Side-chain changes in a nanobody designed against a Paraglaciecola MliC family protein

The target is an MliC family protein from Paraglaciecola, possibly a single domain of it, with the sequence: MFRFHKKYILLIVSMVLTACGQSTEMTSEQEYYEVTYDCERGQPILVHFYKEQELAELIREGQVTELKQEPSASGYYYTNMKVSIRGKGNELTLEIGRMAAITCRAR

The starting binder is a 125-residue nanobody (VHH), with the sequence: DVQLVESGGGLVQPGGSLRLSCAASGRTFRLAAFGWFRQAPGKAREFVVAINDKGRTKDAVSLEGRFTISRDNAKNTVYLQINSLRPEDTAVYYCASDPFAKLSDVEEDSDYLYWGQGTLVTVSS

The two are predicted to dock like this:
């Protein structure tokens, strides 16, 4: 008859929020992917994917929209509840509000 | 933005081995998945093997394990080791990369955003 196993461990990842020092922007050399897409409707868009920060910047018609990563079974999905992009490889689907989805392809 | 440059192709004899390299530009190498594809003359490009950002791999079953992918994040380089070369392995070999590809979804050209120009492997005595 076996007893219950003890749970060992919370690995406490000490966040170096230490000293209330905050990471300065000197560590802000963030890796991102920049991709230009041609869309079936409208003008081209530019996307900056900040994979590690789980965010993307959609640059469209001179406006920058910040989008947050959400779970996806395939490829990526970024949204702010009104605007979303999802896709994989060279394809991107853009959705804005209740408008029909716009298919875009990497230039 | 991202460049992939394959090298190491050439003429080899049947039964030989060859290692191909794929040098990737940029600081985003460690976040990406990579795949190798090949295209024989007159045929469609076909999947060979892929590796994700955690180092897990998937290979085409029909190739009987003769093709091994590896990555060196310090050198921003992906390798393809080809063993027991056969004449039907003659093809242009392509490296491909995508920041979001998942191993369940790596076998199609459309899964990859970036492509190299290819390196020719000829297997002939």
């Amino acid at each position: 008859m076996f007893r219950f196993h003890k749970k060992y461990i919370l690995l406490i990842v000490s966040m170096v929020l230490t000293a209330c020092g905050q990471s300065t922007e000197m560590t802000s050399e963030q890796e991102y992917y920049e991709v230009t897409y041609d869309c079936e409707r409208g003008q081209p868009i530019l996307v900056h994917f900040y994979k590690e920060q789980e965010l993307a910047e959609l640059i469209r018609e001179g406006q920058v929209t910040e989008l947050k990563q959400e779970p996806s079974a395939s490829g990526y999905y970024y949204t702010n509840m009104k605007v979303s992009i999802r896709g994989k490889g060279n394809e991107l689907t853009l959705e804005i509000g209740r408008m029909a989805a716009i298919t875009c392809r990497a230039r | 933005d991202v460049q992939l440059v394959e090298s190491g192709g050439g003429l080899v004899q049947p039964g030989g081995s060859l290692r191909l390299s794929c040098a990737a530009s940029g600081r985003t190498f460690r976040l990406a998945a990579f795949g190798w594809f090949r295209q024989a003359p007159g045929k469609a490009r076909e999947f060979v093997v892929a590796i994700n950002d955690k180092g897990r791999t998937k290979d085409a079953v029909s190739l009987e394990g003769r093709f091994t992918i590896s990555r060196d994040n310090a050198k921003n380089t992906v390798y393809l080791q080809i063993n027991s070369l056969r004449p039907e392995d003659t093809a242009v070999y392509y490296c491909a990369s995508d920041p979001f590809a998942k191993l369940s979804d790596v076998e199609e050209d459309s899964d990859y955003l970036y492509w190299g120009q290819g390196t020719l492997v000829t297997v002939s005595s």

Residues are numbered sequentially along each chain, not by an antibody convention. All structures and binding outcomes described here come from computation, not experiment.

The site combines the target's strand residues Tyr33, Phe49, Tyr76, Tyr78 and Lys88, its helical pair Lys51 and Glu52, and its loops at Ser72 to Gly75 and Gly89 to Asn90. In the starting model, the binder's CDR1 lies along Tyr33 and the helix, CDR2 reaches Lys51, and CDR3 spans the aromatic residues and both loops. Each candidate is made from, and compared with, the best design so far, called the parent sequence.

1. The K102L variant is predicted to engage the target far less strongly than the parent sequence. The binder's Lys102, in CDR3, hydrogen-bonds to the backbone of target Ser72. Leucine has no side-chain donor, and the candidate cannot be placed reliably on the target. The lost bond is a plausible cause, although no new contacts can be read from so uncertain a model. The change is discarded.

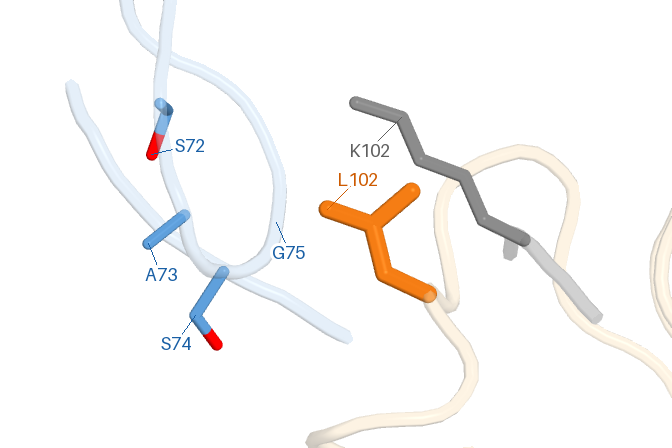
K102L beside target Ser72 to Gly75, with the old side chain in gray, the new one in orange and target residues in blue. Dashes in these pictures mark polar contacts in a single prediction; some don't hold up in repeat predictions, and the text doesn't count them.

2. If K102M is applied, predicted binding falls sharply. Methionine approaches lysine in length and flexibility but lacks its charged amine, and again no dependable binding arrangement emerges. Together, the two substitutions suggest that the target's Ser72 loop calls for a polar tip, and that reach alone is insufficient. Lys102 stays.

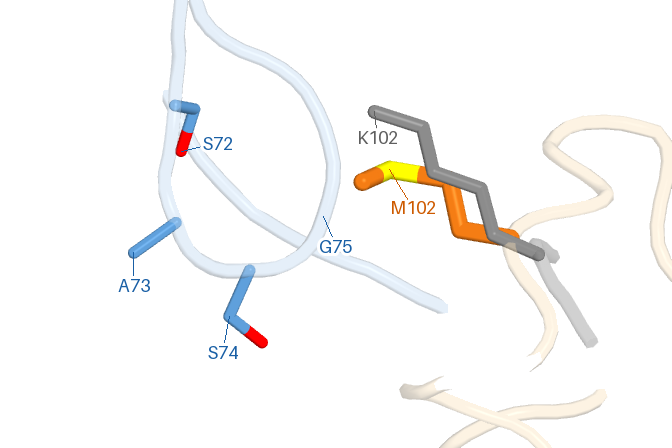
K102M beside target Ser72, Ala73, Ser74 and Gly75.

3. The D53S+D111L candidate looks like a step backward in predicted binding. Two binder salt bridges disappear, one from Asp53 in CDR2 to target Lys51 and one from Asp111 in CDR3 to target Lys88. Ser53 only grazes Lys51, Leu111 rests against Lys88 without pairing with its charge, and the binder's Phe100 loses contact with Lys51. The cost cannot be divided between the changes, and neither is kept.

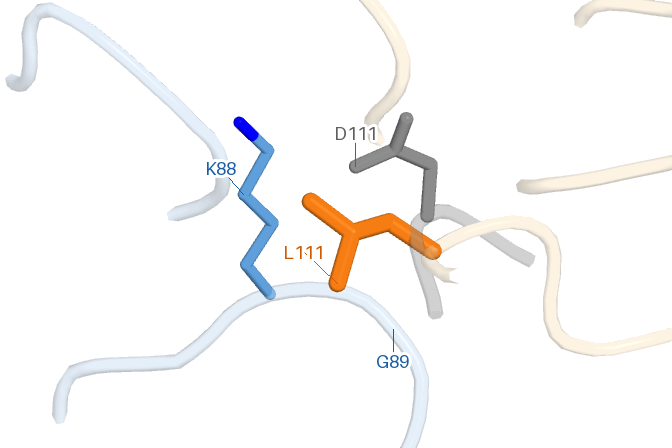
D111L beside target Lys88 and Gly89.

4. With Y114W, the result is a tighter predicted binder than the parent sequence. Position 114, at the end of CDR3, lies against target Tyr33 both before and after the change. The partner is the same, so the gain may come from the broader indole ring covering that tyrosine more fully. This candidate becomes the parent sequence.

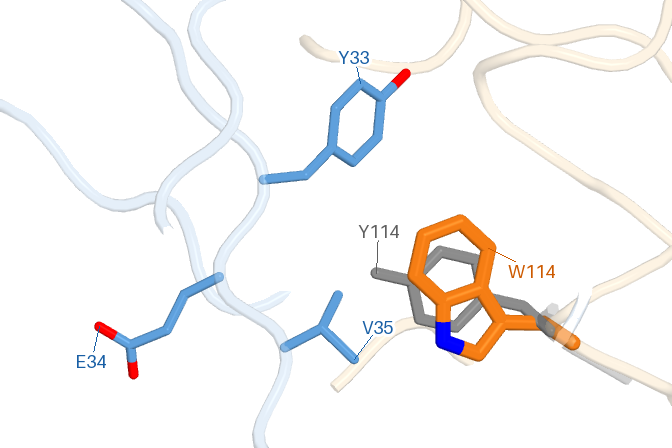
Y114W beside target Tyr33, Glu34 and Val35.

5. Against the parent sequence, T28Y+L31Y loses on predicted affinity. Both positions are in CDR1. The binder's Tyr28 still touches target Phe4 and Tyr33, but gives up threonine's contact with target Glu31 and its backbone hydrogen bond to Tyr33. The binder's Tyr31 keeps the backbone bond to Lys51, leans on that residue and adds a hydrogen bond to Glu52, but leaves Tyr33. The salt bridge from binder Asp53 to Lys51 also breaks. Two large rings may be more than this stretch accommodates, and both are dropped.

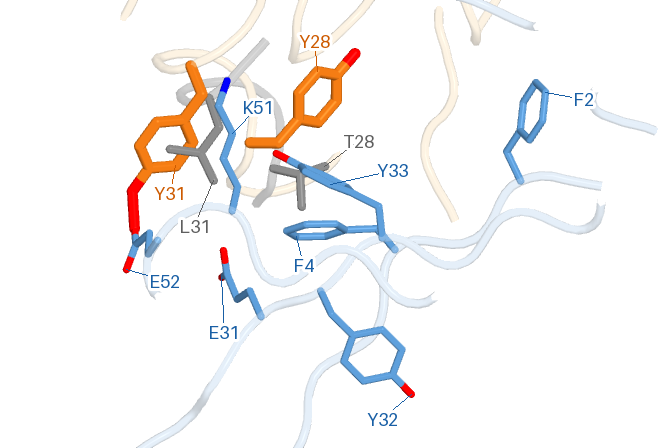
T28Y+L31Y among target Phe2, Phe4, Glu31, Tyr32, Tyr33, Lys51 and Glu52.

6. The D98W variant binds far less strongly than the parent sequence in the prediction. Asp98 in CDR3 only brushes target Gly89, whereas tryptophan reaches target Tyr76. That added aromatic contact does not explain the loss. One possibility is that the aspartate helps shape CDR3, or that the bulky ring disturbs it. Asp98 is retained.

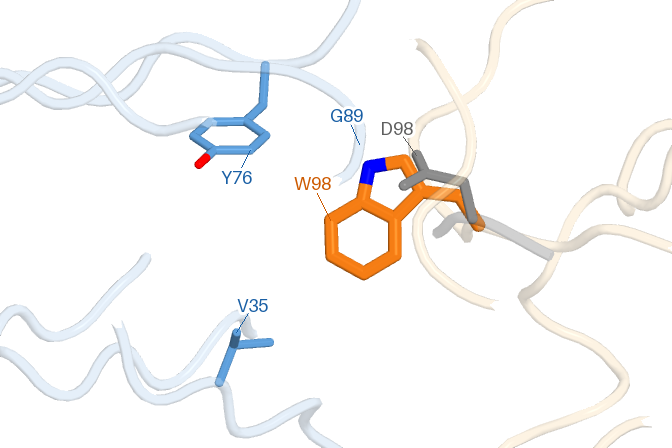
D98W beside target Val35, Tyr76 and Gly89.

7. With L31K+D105W applied, binding is expected to drop steeply. In the parent sequence, the binder's Leu31 sits against target Tyr33 and Glu52 and makes a backbone bond to Lys51, while Asp105 in CDR3 bonds to target Ser74 and pairs with Lys88. The candidate has no trustworthy modelled position. A positive charge near Lys51 could be unfavorable, as could a large ring at a polar contact, but the two effects are not separated. Neither change is kept.

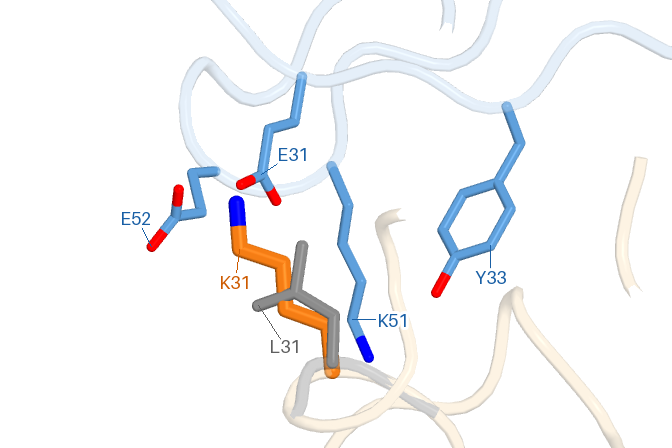
L31K, with the variant overlaid on the earlier design's pose, beside target Glu31, Tyr33, Lys51 and Glu52.

8. The R30N candidate appears to be a setback for predicted binding. Arg30 in CDR1 forms a salt bridge with target Glu52, while the shorter, neutral asparagine makes no lasting contact. A new salt bridge between binder Asp1 and target Arg3 does not make up the difference. Glu52 seems to favor a long, positive partner, and Arg30 remains.

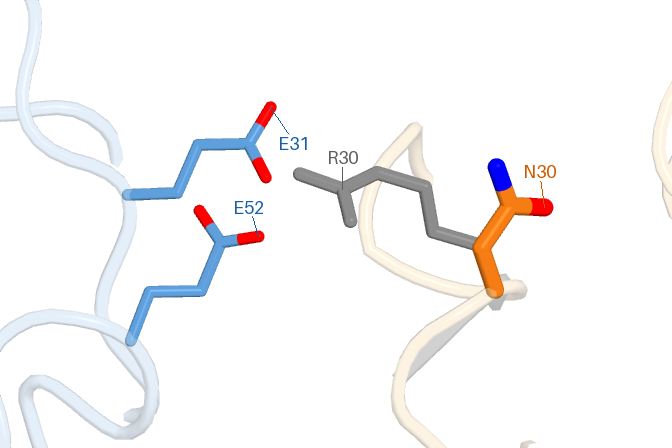
R30N beside target Glu31 and Glu52.

9. The change G26I yields a looser predicted binder than the parent sequence. Gly26 in CDR1 has no persistent target contact. Isoleucine reaches target Tyr33, and binder Thr28 gains a hydrogen bond to that residue, so the contacts leave the decline unexplained. Glycine may permit a backbone conformation that a branched residue resists, and it is kept.

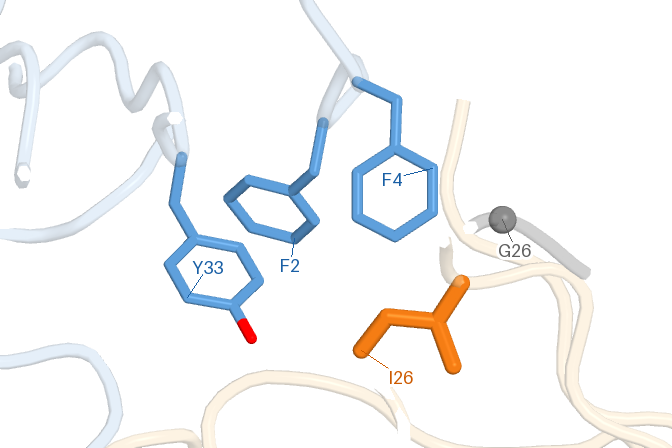
G26I beside target Phe2, Phe4 and Tyr33.

10. T28V+L113Y falls behind the parent sequence in computed affinity. Valine, similar in shape to threonine, preserves the CDR1 contacts at position 28. In CDR3, Tyr113 retains leucine's contacts with target Gly89 and Asn90, reaches Ala106, and both touches and hydrogen-bonds to the target's Met1 and Phe2. Binder Pro99 also meets Phe2, while Lys102 and Ser104 gain bonds to the target backbone at Gly75 and Ala73, respectively. This larger interface does not account for the outcome, though contacts with a possibly mobile chain end may be worth little. Both changes are set aside.

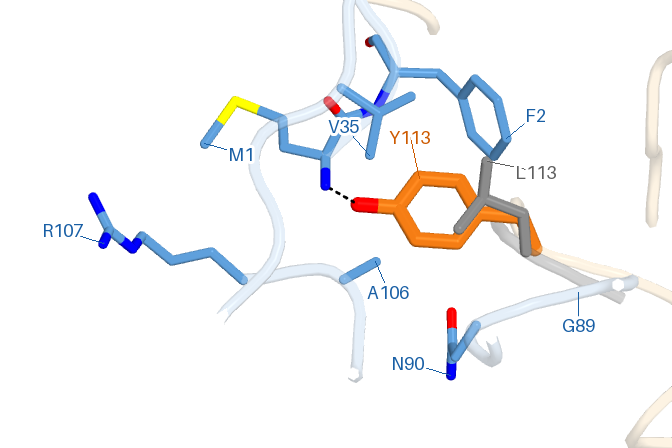
L113Y among target Met1, Phe2, Val35, Gly89, Asn90, Ala106 and Arg107.

11. The D105E variant is modelled to engage the target about as strongly as the parent sequence. Glutamate preserves the hydrogen bond to target Ser74 and the salt bridge to Lys88, and its longer chain also rests on Ser74. Elsewhere, binder Arg27 no longer lies near the like charge of target Lys6. Either acid apparently serves here, and the parent sequence is unchanged.

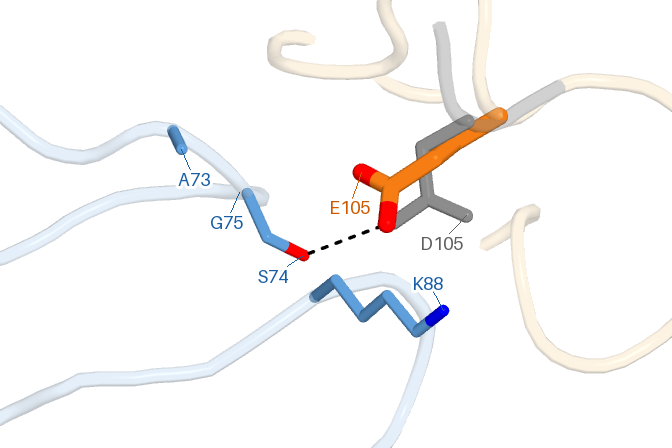
D105E beside target Ala73, Ser74, Gly75 and Lys88.

12. If D111T is introduced, predicted binding rises. The binder exchanges the Asp111 salt bridge to target Lys88 for a hydrogen bond between the backbones of Thr111 and target Gly89. Binder Lys102 moves its bond from Ser72 to Gly75 and touches Ala73, Ala32 gains a backbone bond to Tyr33, and Asp105 releases both Ser74 and Lys88. A gain despite two lost salt bridges suggests that a small, neutral residue lets the loops seat better. It also indicates that losing the Asp111 charge need not have caused the decline in candidate 3. This candidate becomes the parent sequence.

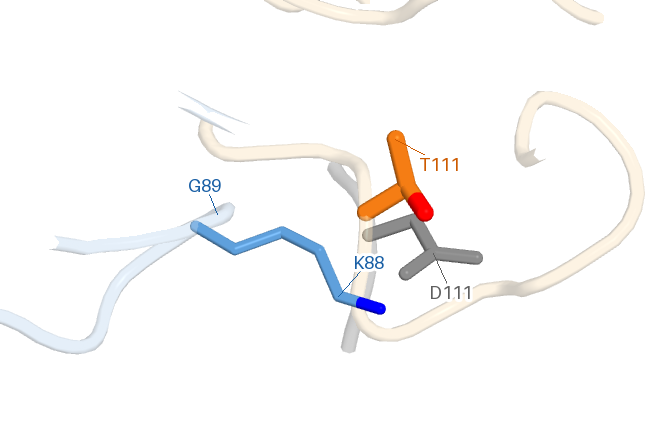
D111T beside target Lys88 and Gly89.

13. The A32L+T111S candidate looks like an improvement in predicted binding. In CDR1, Leu32 replaces alanine's backbone bond to target Tyr33 with close packing against that residue. Ser111 loses the bond to Gly89 and only skims it and Lys88. The binder's Arg27 comes against Tyr33 as Thr28 stops resting on it, and Asp105 regains its salt bridge to Lys88. Better enclosure of Tyr33 is a reasonable interpretation, but neither change is tested alone. Both are carried into the new parent sequence.

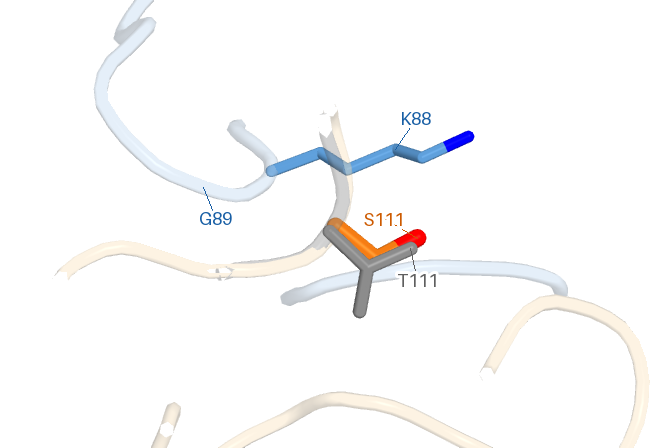
T111S beside target Lys88 and Gly89.

14. With E108Y, the candidate is predicted to bind about as tightly as the parent sequence. Glu108 in CDR3 pairs with target Lys88, whereas tyrosine finds no stable partner. Binder Asp105 also loses Lys88 and Leu31 leaves Tyr33, while Thr28 gains a backbone bond to target Glu31. The even outcome suggests that salt bridges to Lys88 contribute little overall. The change is not adopted.

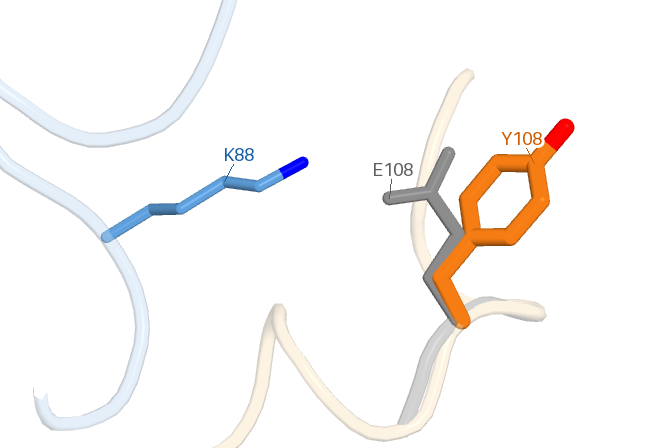
E108Y beside target Lys88.

15. Against the parent sequence, S110D roughly ties on predicted affinity. Ser110 in CDR3 lies at the fringe of target Lys88 and Gly89, and aspartate forms a salt bridge with that lysine. Since binder Asp105 and Glu108 already pair with it in the parent sequence, a further acid may offer no more than it costs in lost hydration and mutual repulsion. Ser110 stays.

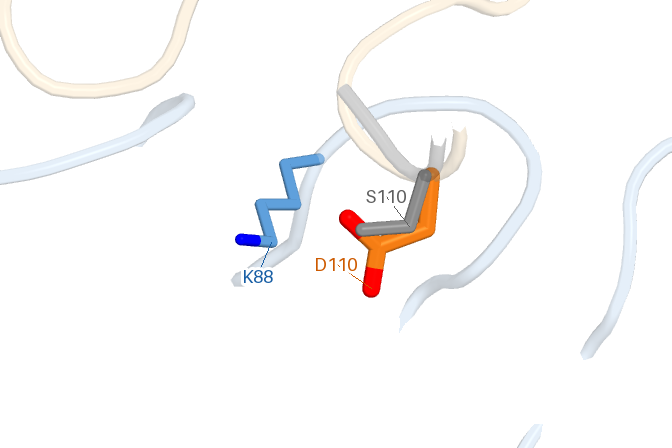
S110D beside target Lys88.

16. The R27S+F100I variant is predicted to engage the target much less strongly than the parent sequence. In CDR1, Arg27 lies against target Tyr33, which serine scarcely reaches. In CDR3, Phe100 fits among target Phe49, Lys51, Gly75, Tyr76 and Tyr78, while isoleucine keeps only Phe49 and Tyr76. New contacts from binder Asp105 to Ser74 and Gly75 do not compensate. An underfilled aromatic pocket is a likely contributor, although R27S may share the responsibility. Both changes are rejected.

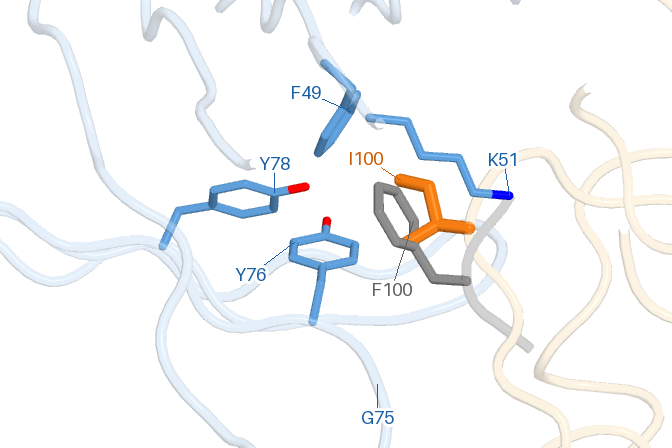
F100I among target Phe49, Lys51, Gly75, Tyr76 and Tyr78.

The best design overall is candidate 13, which differs from the start by A32L+D111S+Y114W. It is predicted to bind far better than the starting nanobody, with a confidently modelled interface, and its sequence is: DVQLVESGGGLVQPGGSLRLSCAASGRTFRLLAFGWFRQAPGKAREFVVAINDKGRTKDAVSLEGRFTISRDNAKNTVYLQINSLRPEDTAVYYCASDPFAKLSDVEEDSSYLWWGQGTLVTVSS

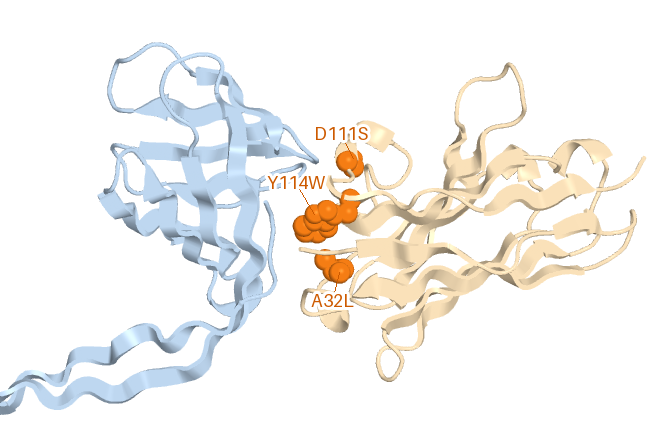
The final complex, with the target in pale blue, the binder in pale orange and the side chains that differ from the start as orange spheres.

The predictions favor a binder that surrounds target Tyr33 with nonpolar surface, supplied here by Leu31, Leu32, Pro99, Trp114 and the long side chain of Arg27, alongside a backbone bond from Thr28. They appear to favor an aromatic ring at binder position 100, facing target Phe49, Tyr76 and Tyr78, and they retain Leu113 against target Val35, Gly89 and Asn90.

Among the polar positions, the clearest predicted preferences are for binder Lys102, which donates a hydrogen bond to the target's Ser72 to Gly75 loop, and binder Arg30, opposite target Glu52. Binder Asp53 pairs with target Lys51, though its contribution is never isolated. Near target Lys88, either acid serves at binder position 105, a small, neutral, polar residue is favored at 111, and additional salt bridges bring no evident gain. The predictions disfavor nonpolar replacements at binder position 102, bulky residues at 26 and 98, and paired tyrosines at 28 and 31; adding contacts does not by itself improve modelled binding to this target.